Designing a minibinder against a yvh1 phosphatase

The target was tyrosine-protein phosphatase yvh1 isoform X1 from Copidosoma floridanum, possibly just one domain of it. Its site was mostly loops, with hydrophobic side chains flanked by polar and charged ones.

Target sequence: MHGYVYIHITQIKCKRCRSLLFTEEASPPLDSHGQLIKAGERSTKCNSDVPEECLFLAEENMPDWVQEVVDRENWIKGKLYCPLCHARIGSFDFVSTKKCNCGEYVPPPIRITYSKVDSPHR

Starting binder, 94 residues: MIEVEKINLSPREDLIMRYILRMLKEGPEEIDKDDLDRLIKSDKPLSELLRIERVKDGDEVSIVMKFGGQEINMTETAFEKMQENAAKKLEEEQ

Co-folded model of the target and the binder:
Amino acid sequence: MHGYVYIHITQIKCKRCRSLLFTEEASPPLDSHGQLIKAGERSTKCNSDVPEECLFLAEENMPDWVQEVVDRENWIKGKLYCPLCHARIGSFDFVSTKKCNCGEYVPPPIRITYSKVDSPHR
Amino acid sequence: MIEVEKINLSPREDLIMRYILRMLKEGPEEIDKDDLDRLIKSDKPLSELLRIERVKDGDEVSIVMKFGGQEINMTETAFEKMQENAAKKLEEEQ
Repeated sequence: MHGYVYIHITQIKCKRCRSLLFTEEASPPLDSHGQLIKAGERSTKCNSDVPEECLFLAEENMPDWVQEVVDRENWIKGKLYCPLCHARIGSFDFVSTKKCNCGEYVPPPIRITYSKVDSPHR
Repeated sequence: MIEVEKINLSPREDLIMRYILRMLKEGPEEIDKDDLDRLIKSDKPLSELLRIERVKDGDEVSIVMKFGGQEINMTETAFEKMQENAAKKLEEEQ
């Protein structure tokens, strides 16, 4: 029997058309405080048991299709749509006037709405 | 450790920042557009009305813009990209 480690690439797909949006390896999902969300776990809102409505991505790990939209919108703020079917997927905001509810963190700039994707985190 | 550095603007950078403020005015509804207009249209240097800080918190670097009662945060990369875009627009108008 061979012992070896399986590396599972977890894919996040558009809920409407099932196209691949990104992988957790290339674009690790974060919570609103910028901490990695462990596979299979559900993030909650800051200092709360309420489920978070979105996962976040860091700017250095954004998918290419997100990068294209961010560049087009001059790195300010905008909406994100599935590149194939144009379903609303999330948003981005690189210019913020508001910290997290705890007052200590500015959430990561890319937001992916859980209800718009198939993800093991929700 | 948090380190804060004030960013000073050359005359060229003042023009670039005015373009950035114009882009912000046309963007999100959350920013007070009248306050942005006052900055954009001022005949005084922006340094008298707008404070820009580079804030380093460990390995994290952000840019904070303060004017009136507002504080706008952005990543250093976003700020650099906004400056590049604005500088390109200025060259196109010459």

All structures and binding effects here were computed, not measured. Mutations always refer to the binder, and each round was compared with the baseline, the best design up to then.

Round 1 was M23W/L24T/K81F. M23 had rested on target N74, L24 on target I76 and V95, and K81 on target W75. With these introduced, predicted binding weakened greatly, and the model could not place the binder reliably. Added bulk or the loss of leucine's hydrophobic surface could have been responsible.

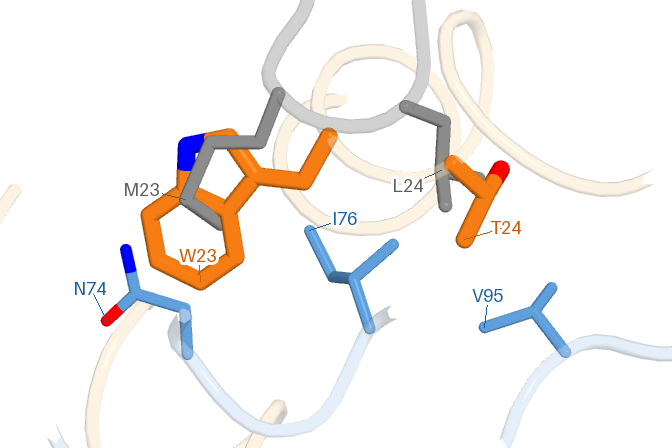
L24T and M23W near target N74, I76 and V95, with old side chains gray, new ones orange and target residues blue. These views use one predicted model apiece and draw its polar contacts as dashes; the text goes by what most predictions agree on, which may be fewer bonds.

Round 2, A78I/K81F/N85D, changed the third helix, where A78 had touched target W75 and F94, K81 had touched W75, and N85 had hydrogen-bonded to target N74. The baseline was predicted to be by far the better binder. No dependable complex emerged, perhaps because larger side chains crowded the target's tryptophan.

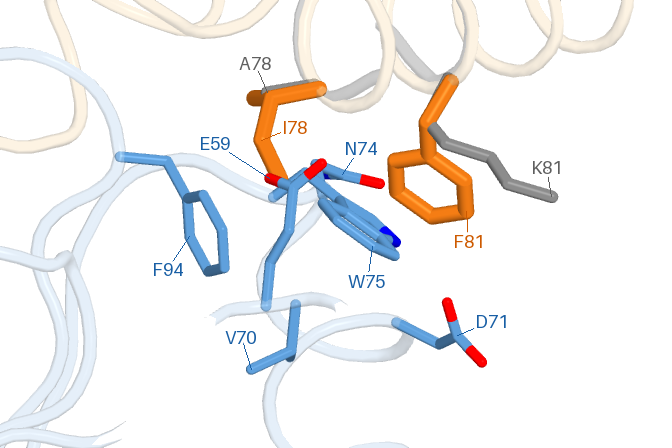
A78I and K81F laid onto the earlier pose, near target N74, W75 and F94.

Round 3 was P28Y/E30D/N85D. Loop residue P28 had leaned on target I76, E30 had grazed target K77, and N85 had bonded to target N74. This form gripped far less tightly in the prediction. Its placement was uncertain, leaving no contacts to show which mutation mattered.

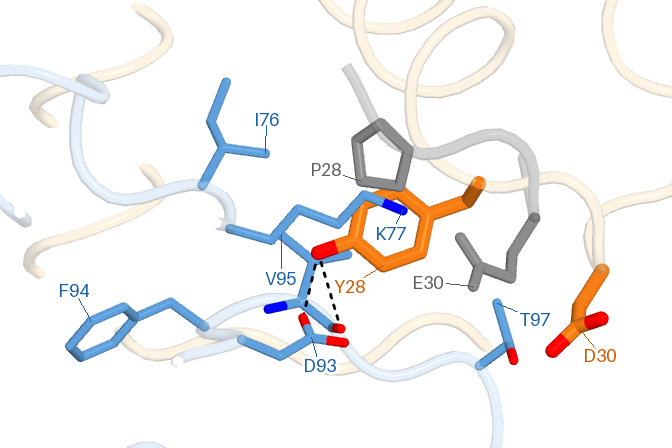
P28Y and E30D near target I76, K77, D93 and V95.

Round 4, I72L/A78V/M82T, altered residues lying against target V95, W75/F94 and I76, respectively. Predicted binding fell sharply, with no trustworthy pose. Valine and threonine branch close to the backbone and suit helices less well than alanine and methionine, which may have compounded any packing problem.

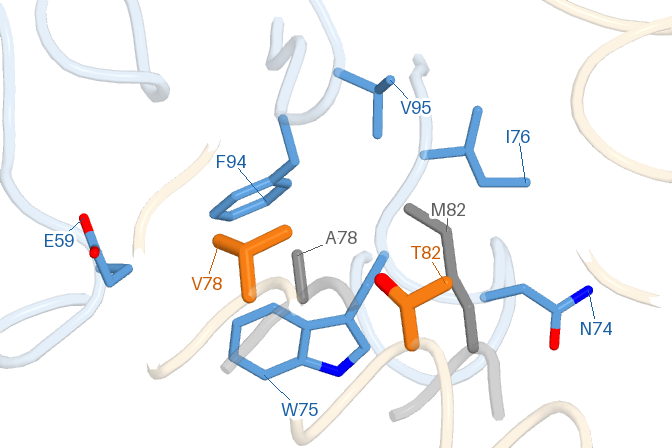
A78V and M82T near target W75, I76 and F94.

Round 5 tried E71M alone, at a strand position that had only brushed target S96 and T97. The baseline remained the better predicted binder. The variant had no well-defined pose, a result those faint contacts did not explain.

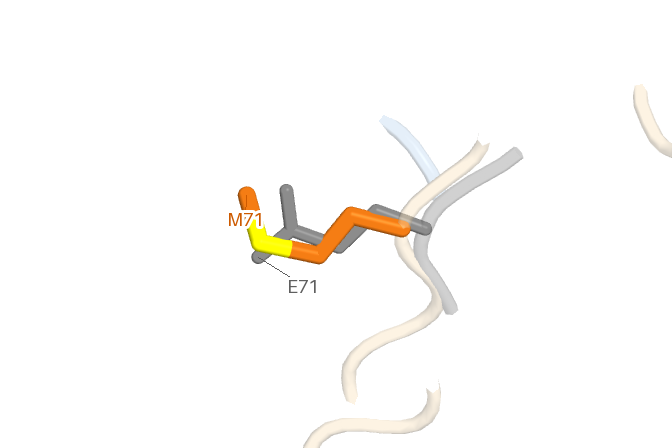
E71M, with no target residue close enough to be drawn.

Round 6 was P28H, replacing the proline against target I76. This form was predicted to grip far more tightly and became the baseline. Histidine lay against target I76, K77, D93 and V95, hydrogen-bonding to D93 and the backbone of V95. Binder E29 gained a salt bridge to target K77 and binder I72 reached target T97, although binder E30 came near the like-charged D93. A compact ring that both packs and hydrogen-bonds probably suited this mixed surface.

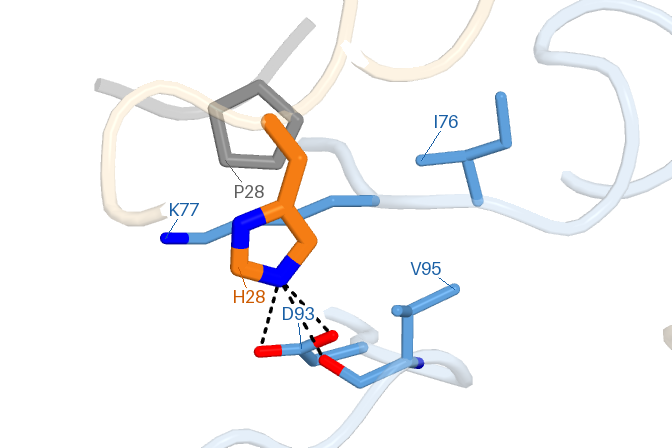
P28H among target I76, K77, D93 and V95.

Round 7 made A78Y, at the alanine against target W75 and F94. With tyrosine introduced, predicted binding weakened greatly and no convincing pose remained. This single change suggested that the helix sat too close to the target's aromatics to admit more bulk, consistent with the earlier isoleucine and valine variants.

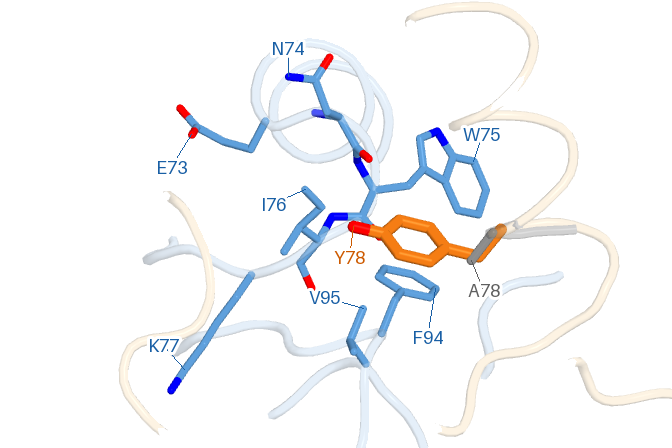
A78Y laid onto the earlier pose, near target W75, I76 and F94.

Round 8 was T75V/K81M/N85D. T75 had touched and hydrogen-bonded to target E59, K81 had lain on target W75, and N85 had bonded to target N74. The baseline was much the stronger predicted binder, and the variant could not be placed with confidence. Valine lacks the hydroxyl that E59 had accepted a bond from, one plausible cause, but N85D had also featured in two earlier losses.

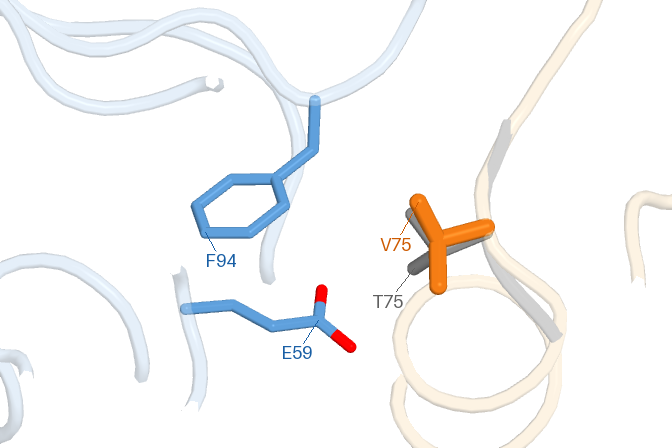
T75V laid onto the earlier pose, near target E59 and F94.

Round 9 was E29D/N73Y/M82D. E29 had paired with target K77, N73 had bonded backbone to backbone with target S96, and M82 had covered target I76. The modelled grip was far looser, with no reliable pose. A shortened salt-bridge partner or a charge beside hydrophobic I76 might have contributed.

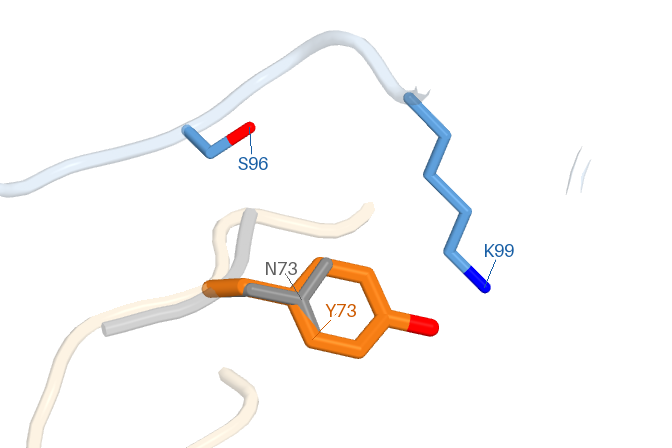
N73Y laid onto the earlier pose, near target S96 and K99.

Round 10 was G27A/I72V/N73I. G27 had skimmed target I76 and K77, I72 had touched target V95 and T97, and N73 had held the backbone bond to target S96. Predicted binding improved, and all three were carried forward. A27 settled against I76, V72 kept V95, and I73 retained the backbone bond while reaching target V106. Isoleucine's preference for strands and its extra hydrophobic contact may have helped, though it was not tested alone.

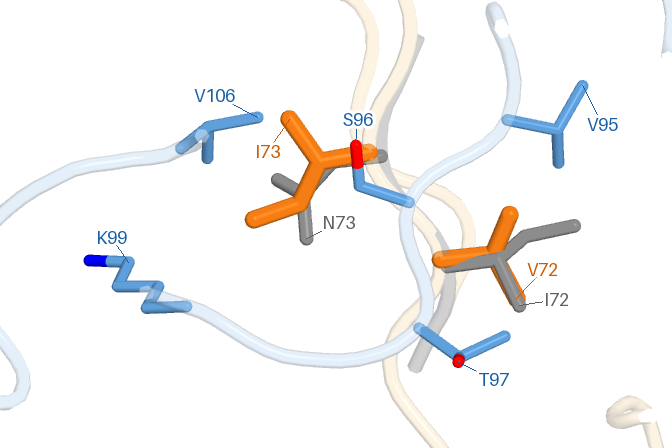
N73I and I72V near target V95, S96, T97 and V106.

Round 11 was M23L/E30L/K81L. M23 and K81 had touched target N74 and W75, respectively. E30, still near target D93, by now had a salt bridge to target K77 and a hydrogen bond to target T97. The baseline won by a wide margin in predicted binding. L23 and L81 kept their partners, but L30 only grazed T97. Binder T77 lost its bond to target E59, and it and binder A78 both lost W75. New contacts from binder M82 to W75 and binder K89 to N74 apparently could not compensate.

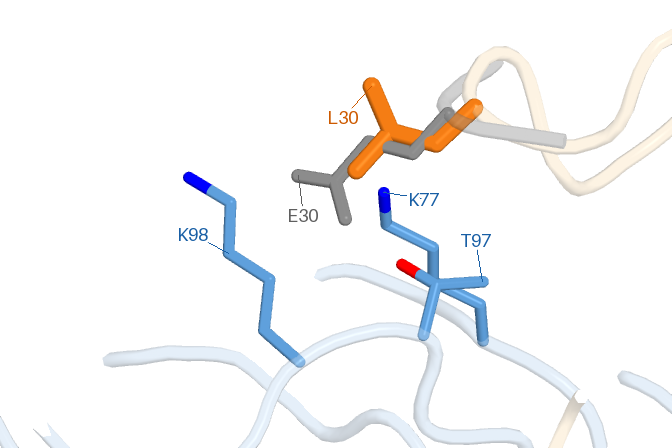
E30L near target K77 and T97.

Round 12 was H28V/I73S/A78L. H28 had bonded to target D93 and V95, I73 had met target S96 and V106, and A78 had sat against target W75 and F94. This form was predicted to hold far less tightly, and its position was unresolved. Lost histidine bonds, a smaller residue at 73 and crowding at 78 were all plausible causes.

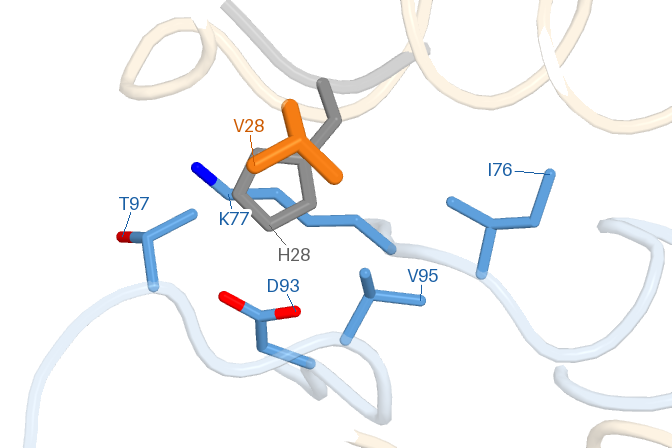
H28V laid onto the earlier pose, near target I76, K77, D93 and V95.

Round 13 was A27G/E30M/E71Q. A27 had touched target I76, E30 had bonded to target K77 and T97, and E71 had brushed target S96 and T97. Predicted binding weakened. G27 and Q71 made only faint contacts, and M30 lost both polar interactions. As with leucine, shedding the repulsion from target D93 seemed a poor trade for the salt bridge.

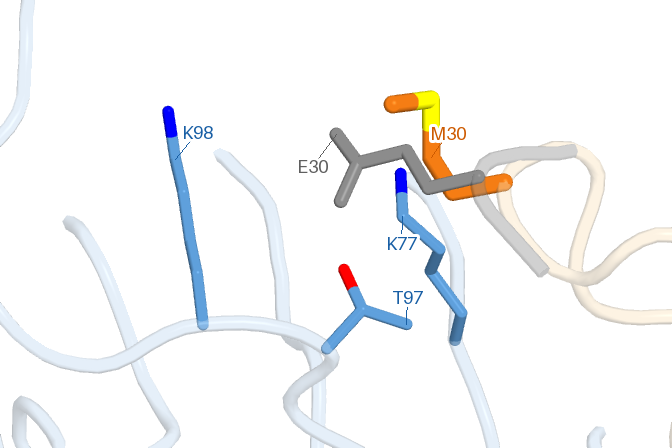
E30M near target K77 and T97.

Round 14 was H28Y/E29Y/M74I. H28 had nestled among target I76, K77, D93 and V95, E29 had paired with K77, and M74 had skimmed target F94 and V95. The baseline stayed ahead in predicted binding. Y28 kept the packing and the D93 bond but bonded to the backbone of I76 instead of V95, while I74 packed against V95. Binder L24 and A27 lost their packing on I76, though binder M23 gained it and A27 bonded to K77. Y29 made no lasting contact, so the missing salt bridge may have cost as much as the larger ring.

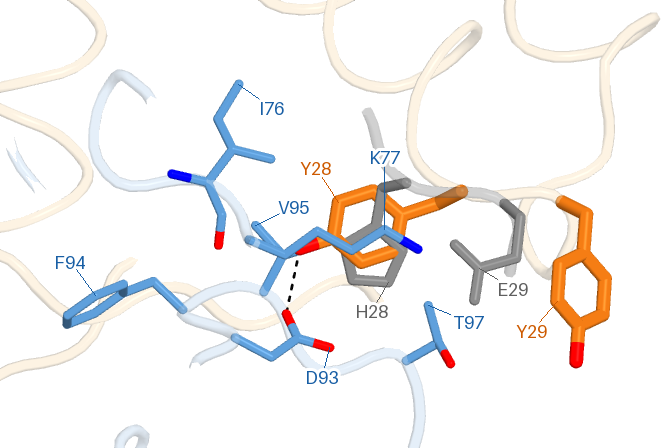
H28Y and E29Y near target I76, K77, D93 and V95.

Round 15 isolated A27G, removing the methyl against target I76. This form was predicted to grip about as tightly, and A27 stayed. Glycine only skimmed target I76 and K77, so the methyl seemed dispensable. That pointed to positions 72 and 73 for round 10's gain, and to 30 and 71 for round 13's loss.

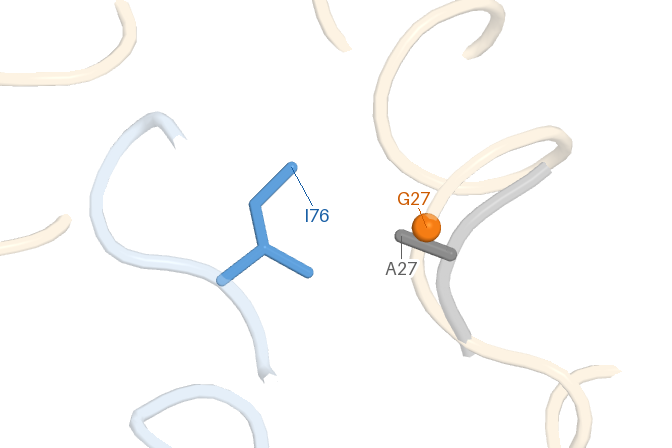
A27G beside target I76.

Round 16 was L15Q/E60K/N85K. Neither L15 nor E60 had made a lasting contact, while N85 had hydrogen-bonded to target N74. Predicted binding improved, and the trio joined the baseline. Q15 stayed clear of the target, K60 grazed target V106, K85 lay against N74, and binder M23 gained target I76. Added positive charge may have suited nearby target acids such as D71, but the contacts did not establish a cause.

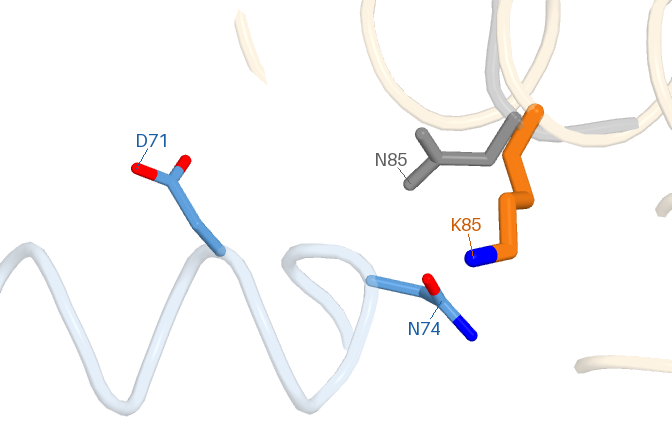
N85K near target D71 and N74.

Round 17 tested K81M alone, at the lysine lying on target W75. The baseline was roughly matched in predicted binding and was kept. Methionine preserved that contact, binder V72 gained target V95, binder K85 bonded to the backbone of target D71, and binder M23 lost target I76. A long, flexible chain seemed to matter more than charge, making T75V or N85D likelier causes in round 8.

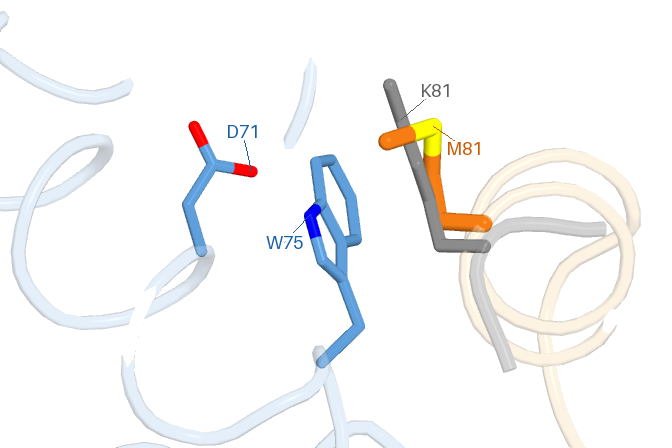
K81M near target D71 and W75.

Round 18 was T77S/M82R/K85M. T77 had bonded to target E59 and touched target W75, M82 had covered target I76, and K85 had rested on target N74. The modelled grip loosened. S77 kept E59 but lost W75, R82 touched W75 and I76 and bonded to the W75 backbone, and M85 spread over target D71, N74 and W75. Binder V72 gained target V95 as binder M74 lost it, and binder M23 lost I76. The additions apparently did not offset the lost packing or the charge placed beside I76.

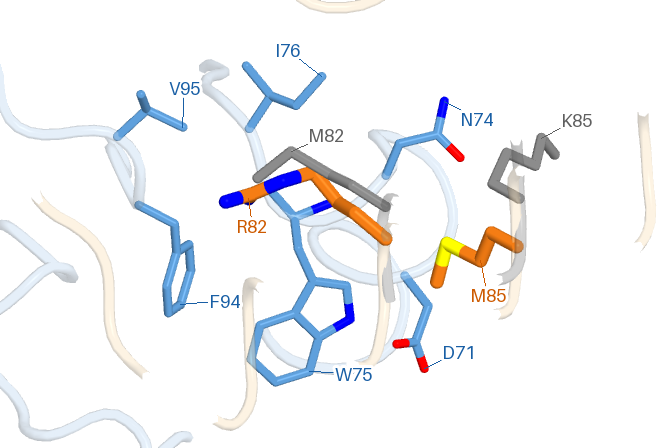
M82R and K85M near target D71, N74, W75 and I76.

The best design came from round 16 and carried L15Q/G27A/P28H/E60K/I72V/N73I/N85K. It had a confidently modelled interface and far better predicted binding than the start.

Final sequence: MIEVEKINLSPREDQIMRYILRMLKEAHEEIDKDDLDRLIKSDKPLSELLRIERVKDGDKVSIVMKFGGQEVIMTETAFEKMQEKAAKKLEEEQ

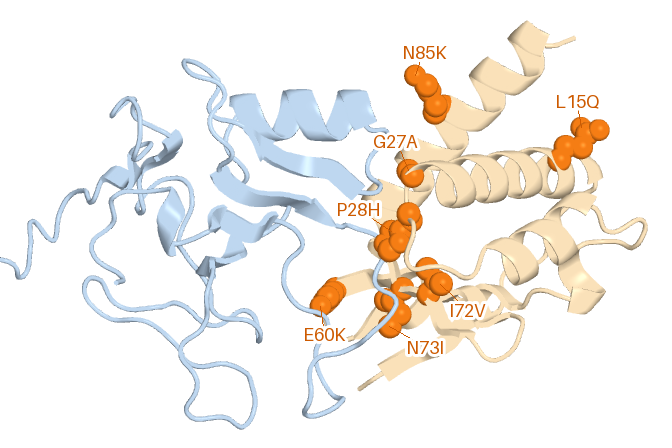
The final complex, with the target pale blue, the binder pale orange and side chains that differ from the start as orange spheres.

For this target, the predictions favored histidine at binder position 28, bonded to target D93 and the V95 backbone, with glutamates at 29 and 30 facing target K77. They favored hydrophobic binder residues at 23, 24, 74 and 82 over target I76 and V95, and isoleucine at 73, paired with the target S96 backbone and reaching K99 and V106. Binder threonines 75 and 77 supplied hydroxyls to target E59, small A78 fitted against target W75 and F94, lysine or methionine at 81 lay along W75, and lysine at 85 met target N74.

The clearest things to avoid were bulk at binder position 78 and methionine at 71. Variants that replaced the loop glutamates, put charge at 82 or placed aspartate at 85 also lost predicted binding, but those mutations always came with others, so the evidence against each was weaker.